Engineer: The target is the JAB-like toxin 1 domain-containing protein from Bacteroides, possibly just one domain of it: MHSMQAKEQKENRVKKSYGSTQDLETAATVFKFAADHTTVEWKLDVYDDNGTRTAVVATDRDPYGVDNGANAQNKLSVKGEKVIDIHSHLSGGTKGGAGNDFNLAKPQRKNAVYMKDNRVSTDKKGMIYEYTQNASRVNSIRVYDETDLFQYIKRK

The starting design is a 67-residue minibinder: MAYIEEKDGVQYVYIQRPNGSIIVIKILISDKEENKFKIIHIPATKKGKKLTLEELKKIYKEYLLKQ

Here is the predicted structure of the unmutated complex.
Amino acid sequence: MHSMQAKEQKENRVKKSYGSTQDLETAATVFKFAADHTTVEWKLDVYDDNGTRTAVVATDRDPYGVDNGANAQNKLSVKGEKVIDIHSHLSGGTKGGAGNDFNLAKPQRKNAVYMKDNRVSTDKKGMIYEYTQNASRVNSIRVYDETDLFQYIKRK
Amino acid sequence: MAYIEEKDGVQYVYIQRPNGSIIVIKILISDKEENKFKIIHIPATKKGKKLTLEELKKIYKEYLLKQ
Repeated sequence: MHSMQAKEQKENRVKKSYGSTQDLETAATVFKFAADHTTVEWKLDVYDDNGTRTAVVATDRDPYGVDNGANAQNKLSVKGEKVIDIHSHLSGGTKGGAGNDFNLAKPQRKNAVYMKDNRVSTDKKGMIYEYTQNASRVNSIRVYDETDLFQYIKRK
Repeated sequence: MAYIEEKDGVQYVYIQRPNGSIIVIKILISDKEENKFKIIHIPATKKGKKLTLEELKKIYKEYLLKQ
């Protein structure tokens, strides 16, 4: 017996999905594609294990949140400390973390929100908004394509 | 550009990047509340050409034969 899961499935059956890769450019591509083409939040976490970096891409299929990161890390057996914590907001959402995100933000890692910009005539553009525990926005970075997102997560 | 195909209880998402490389996301469809998806990166073999779904599937099949 099979049940179907789809990104556009009705929310009464919310399901978690997650995957990992050590190819950070691929991870950026998957995350941006998912964030740009779905109506739910996605997460991109990067873990560093003594210089070896693994990215986790995850969703709870929830338009208002994603907290699947620790579950995804555990279920995928990803080692190391989280050095980058990014999640997406739908267009029109807050430009930084909200509530619990600020409480969980850590100064030793990057904490950011990616948001697609629906106001431009060309699809696939967006912004990265960095934030801290004090709800301060540190930086705003224009994302024209997945290469810009990859360069962001490649840096420390 | 991207295509989605569902076959034999698996959903495949094919993404072709501008540099010609291909990402395949393989999701096992099940009755569980959670699923893992596999992210497969296939290096570019030809730049600049947009591929059809059938061409992407052929490339993916050839990639699997080399594993």

What does the site look like?

Analyst: It has a helical face and a strand edge. The target's helix presents Phe33 to binder Ala2, Val13 and Ile15, and Glu25, Thr26, Thr29 and Val30 to binder Arg17, Ile23 and Ile25. Binder residues 33 to 37 pair backbones with the target's strand at Lys16 and Tyr18. None of these binders has been made or assayed, so all structures and outcomes are computed.

Engineer: The first step changes Lys36 to Tyr and Ile39 to Leu. What happens?

Analyst: Predicted binding is reduced, so the start remains the baseline. Binder Lys36, in the fourth strand, lies against target Tyr18, Lys75 and Leu76, while Ile39, in the fifth, only grazes the target. The variant has no reliable pose, so the cause is unclear.

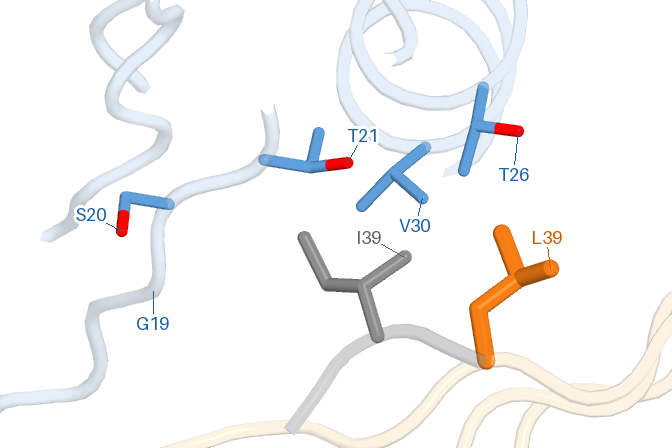
Binder Ile39 to Leu near target Thr21, Thr26 and Val30, with the old side chain gray, the new one orange and target residues blue. Each close-up shows one of several predicted models, with close polar atoms joined by dashes; the discussion ignores those that don't recur across predictions.

Engineer: What about Ile15 to Thr, in the second strand?

Analyst: That is predicted to be strongly deleterious and is dropped. Binder Ile15 rests on target Phe33, and with threonine the binder cannot be placed confidently. A smaller, polar side chain probably covers the aromatic ring poorly.

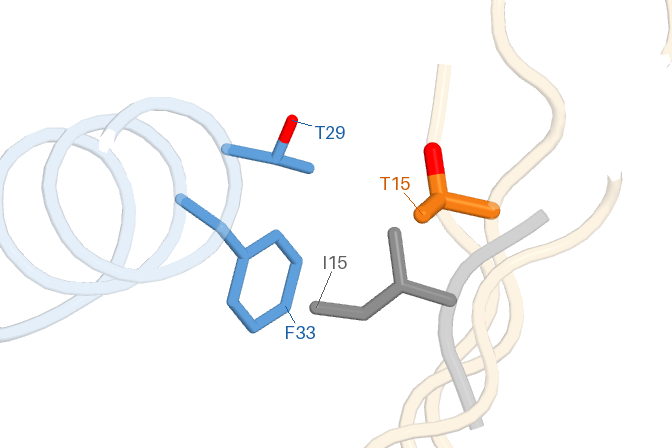
Binder Ile15 to Thr, with target Thr29 and Phe33.

Engineer: And Val13 to Ile with Glu34 to Gln?

Analyst: Predicted binding is greatly reduced, and neither is kept. Binder Val13 touches target Phe33, while binder Glu34 hydrogen-bonds to target Tyr18 and forms a salt bridge with Lys75. Glutamine gives up that charge and isoleucine adds bulk, but with no dependable pose, either could be responsible.

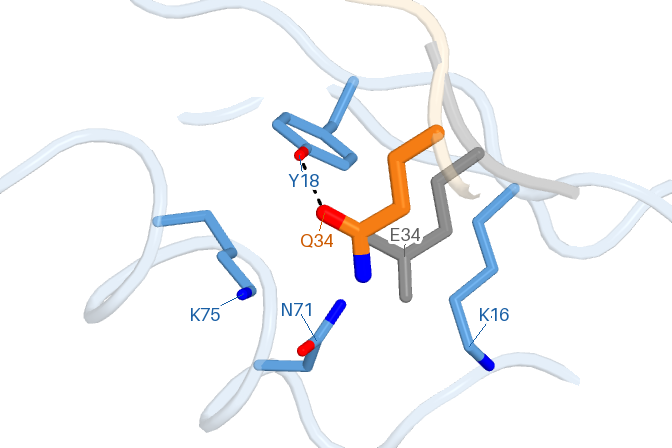
Binder Glu34 to Gln, with target Lys16, Tyr18 and Lys75.

Engineer: How do Gln11 to Arg and Phe37 to Trp fare?

Analyst: The pair is predicted to be deleterious and is discarded. Binder Gln11 makes no lasting contact, but Phe37, in a loop, nestles among target Ser17, Tyr18, Gly19, Trp42 and Val57. Tryptophan may be too large there, though the variant's placement is uncertain.

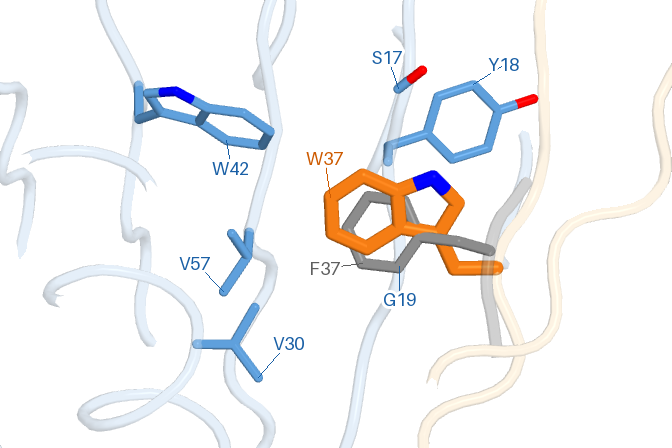
Binder Phe37 to Trp, with target Tyr18, Trp42 and Val57.

Engineer: What comes of Asn35 to Thr and His41 to Lys?

Analyst: Predicted binding is greatly improved, and this becomes the baseline. Binder Thr35 keeps asparagine's backbone hydrogen bonds to target Lys16 and Tyr18 and adds packing on Ser17. Its branched side chain also suits a strand. In the binder's fifth strand, His41 only brushes target Asp23, whereas lysine forms a salt bridge with it. Either or both could account for the gain.

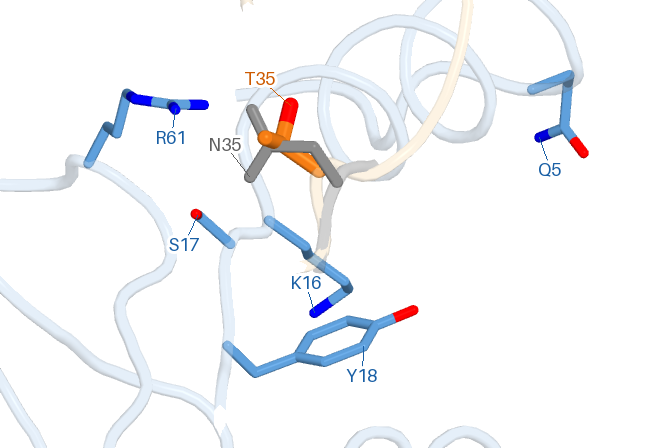
Binder Asn35 to Thr, with target Lys16, Ser17 and Tyr18.

Engineer: What do Arg17 to Tyr and Lys36 to Tyr do?

Analyst: They are predicted to be strongly deleterious, with no trustworthy pose, so the baseline stands. Binder Arg17, in the second strand, now bridges to target Glu25 and Glu146, which uncharged tyrosine cannot do. But Tyr36 has appeared in two unfavorable pairs and may share the blame.

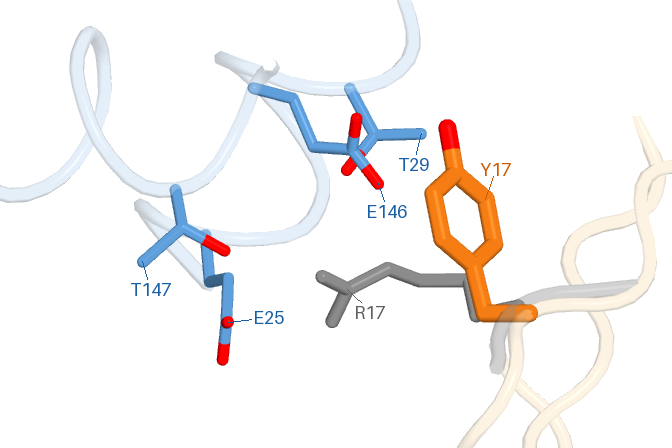
Binder Arg17 to Tyr, laid onto the earlier design's pose, with target Glu25, Thr29 and Glu146.

Engineer: And Ile23 to Met with Asp31 to Glu?

Analyst: Predicted binding is sharply reduced, and both are dropped. Binder Ile23, in the third strand, sits on target Thr26 and Thr29, while the binder's loop residue Asp31 hardly reaches target Val14. Flexible methionine may fit the helix less snugly, but the pose is too uncertain to tell.

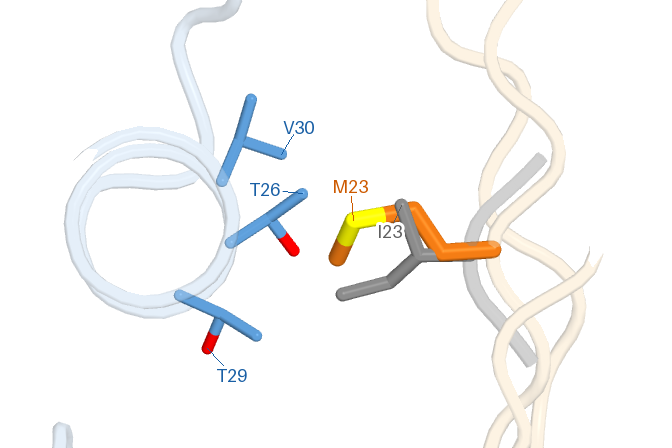
Binder Ile23 to Met, laid onto the earlier design's pose, with target Thr26, Thr29 and Val30.

Engineer: What about Ile27 to Asn, in a loop?

Analyst: It is predicted to be beneficial and joins the baseline. Neither side chain holds a steady target contact, so the effect looks indirect. Binder Ile4 and Leu28 gain packing on target Phe33, and binder Ile15 on target Thr29, while binder Glu34 loses some contacts. Asparagine may let the loop settle differently.

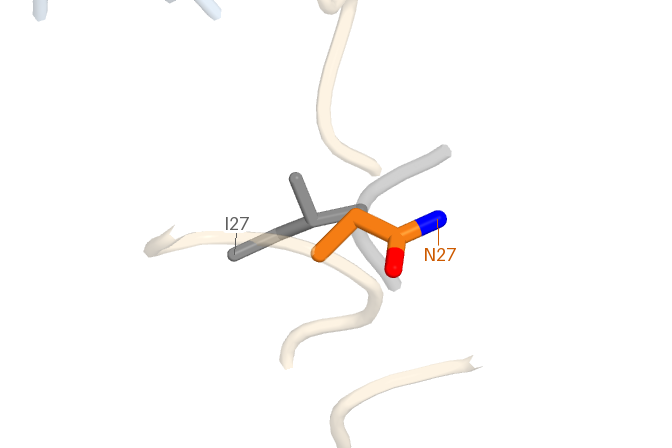
Binder Ile27 to Asn, with no target residue near enough to draw.

Engineer: How do Arg17 to Ala and Phe37 to Leu compare?

Analyst: Predicted binding is reduced, so neither carries forward. Binder Ala17 loses the salt bridges to target Glu25 and Glu146 and the hydrogen bond to Thr29. Binder Leu37 still follows the target's strand but no longer reaches Trp42 or Val57. Both shorter side chains give up contacts, and small gains elsewhere apparently do not compensate.

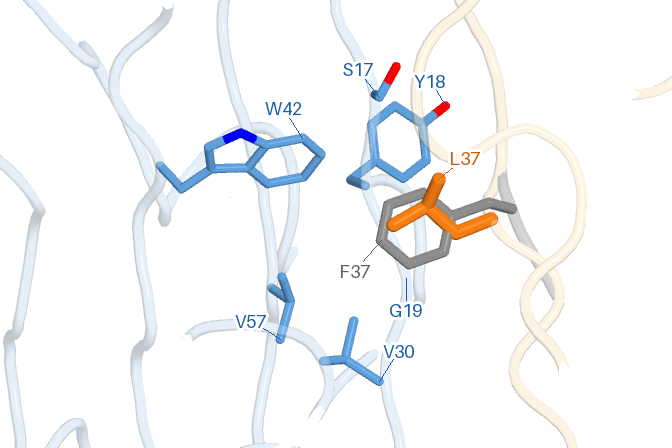
Binder Phe37 to Leu, with target Tyr18, Trp42 and Val57.

Engineer: And Glu34 to Tyr with Phe37 to His?

Analyst: That combination is predicted to be deleterious, leaving the baseline in place. Binder Tyr34 loses the links to target Tyr18 and Lys75. Binder His37 adds hydrogen bonds to the target's backbone at Gly19 and Val57 but leaves Trp42. The lost charge or the lost nonpolar packing may outweigh those bonds.

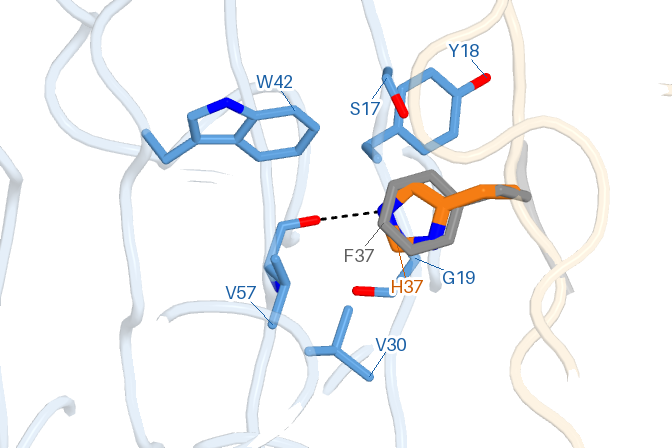
Binder Phe37 to His, with target Gly19, Trp42 and Val57.

Engineer: What does Ile29 to Leu do?

Analyst: It is predicted to be neutral and is not adopted. This binder loop residue trades target Thr38 for Trp42 and Arg61, and binder Leu28 gains a backbone hydrogen bond to target Ser17. Binder Lys41 loses packing on target Asp23, so the changes may cancel.

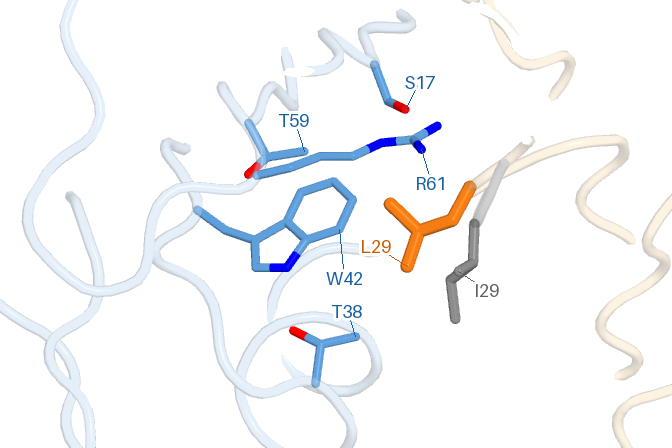
Binder Ile29 to Leu, with target Thr38, Trp42 and Arg61.

Engineer: And Ile29 to Leu together with Lys36 to Glu?

Analyst: Predicted binding is improved, and both enter the baseline. Binder Leu29 again meets target Trp42 and Arg61, and binder Ile39 gains target Thr21. Since Leu29 alone is neutral, Glu36 makes the difference, at least in its company. It touches target Tyr18 and Leu76 just as lysine does, so its contacts do not explain why. A negative charge may sit better near target Lys75.

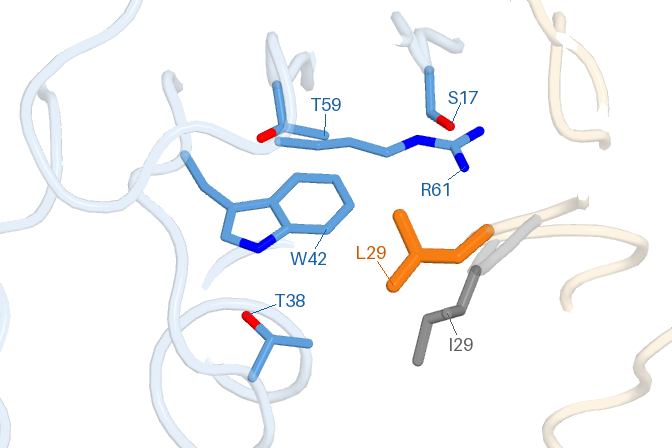
Binder Ile29 to Leu, with target Ser17, Trp42 and Arg61.

Engineer: What about Ser30 to Gly and Lys41 to Arg?

Analyst: Predicted binding is essentially unchanged, and so is the baseline. Binder position 30 now bonds to target Arg61 through its backbone, which glycine can also do. Binder Arg41 preserves the salt bridge to target Asp23, suggesting that either long, positive side chain serves.

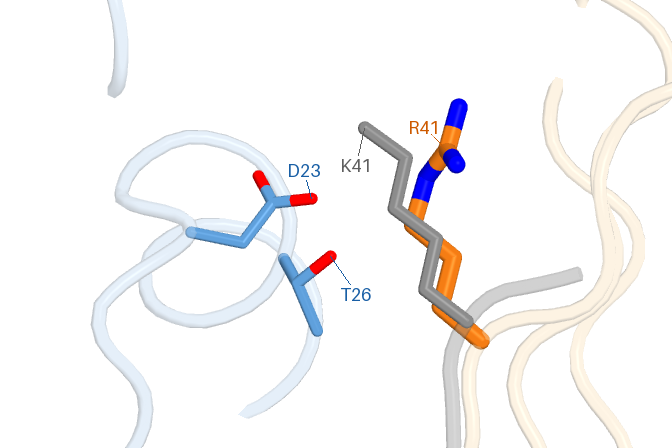
Binder Lys41 to Arg, with target Asp23 and Thr26.

Engineer: How do Ser30 to Val and Phe37 to Met turn out?

Analyst: These are predicted to be neutral and are not retained. Binder Val30 keeps the backbone bond to target Arg61. Binder Met37 loses target Val57 but, unlike leucine or histidine, still reaches Trp42. Its length and nonpolar character may let it stand in for the ring.

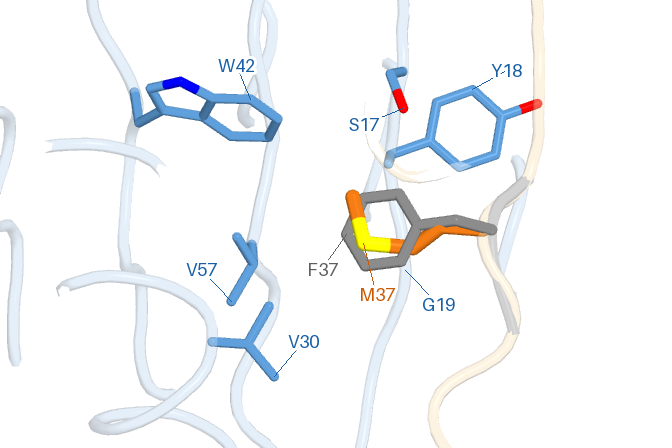
Binder Phe37 to Met, with target Tyr18, Trp42 and Val57.

Engineer: And Val13 to Glu with Glu33 to Lys?

Analyst: Predicted binding is heavily reduced, so both are dropped. Binder Lys33 keeps the loop's backbone pairing with target Lys16, but binder Glu13 scarcely touches target Phe33. The pose shifts, and binder Ile4 and Ile15 lose helix contacts. A charge beside the aromatic ring is a plausible cause, although a new lysine near target Lys15 and Lys16 could contribute.

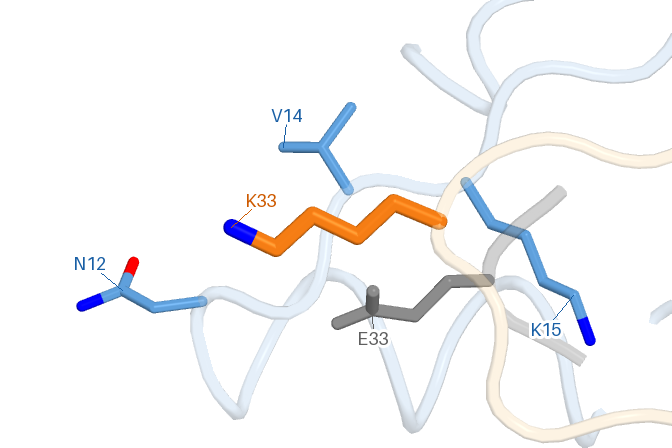
Binder Glu33 to Lys, with target Asn12, Val14 and Lys15.

Engineer: What happens with Leu28 to Met and Lys41 to His?

Analyst: They are predicted to be deleterious, and the baseline holds. Binder Leu28 spans target Phe33 and Trp42 from its loop, whereas methionine makes no stable contact. Binder His41, shorter and mostly uncharged, loses the salt bridge to target Asp23. The binder also shifts, and either loss could be behind it.

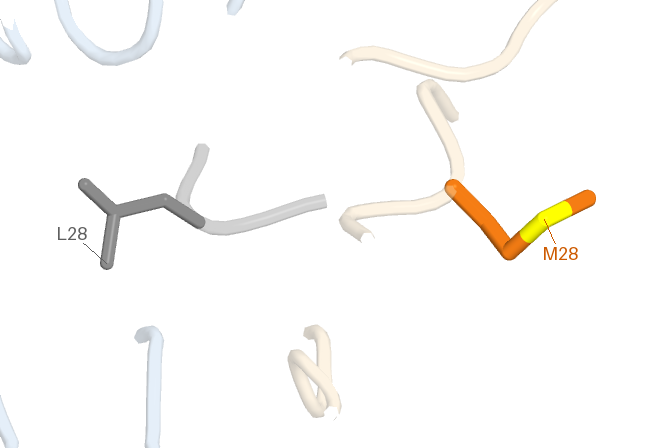
Binder Leu28 to Met, with the old binder laid onto the new pose and no target residue near enough to draw.

Engineer: Which design is best overall?

Analyst: The one with Ile27 to Asn, Ile29 to Leu, Asn35 to Thr, Lys36 to Glu and His41 to Lys. Its modelled interface is confident, and predicted binding is greatly improved over the start. Its sequence is: MAYIEEKDGVQYVYIQRPNGSIIVIKNLLSDKEETEFKIIKIPATKKGKKLTLEELKKIYKEYLLKQ

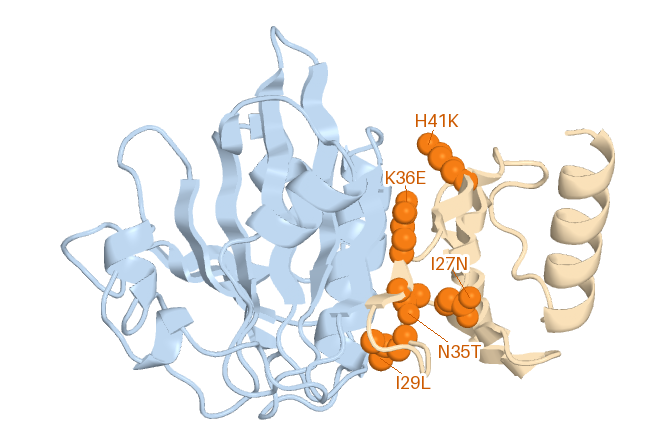
The final complex, with the target pale blue, the binder pale orange and side chains that differ from the start as orange spheres.

Engineer: So what does this target want from a binder?

Analyst: The predictions favor nonpolar cover for target Phe33 from binder Ile4, Val13, Ile15 and Leu28, with Ile23 and Ile25 along the same helix. They favor backbone pairing with target Lys16 and Tyr18, with threonine at binder position 35 and phenylalanine, or perhaps methionine, at 37 reaching target Trp42. Around these sit complementary charges: binder Arg17 for target Glu25 and Glu146, lysine or arginine at binder 41 for target Asp23, and binder Glu34 for target Lys75. Asn27 helps the binder, as does Glu36 alongside Leu29, while position 30 appears tolerant.

Most mutations come in pairs, so the clearest warning is against threonine at binder position 15. More tentatively, the predictions disfavor a charge at 13, tyrosine at 36, tryptophan, leucine or histidine at 37, and any mutation that removes those salt bridges.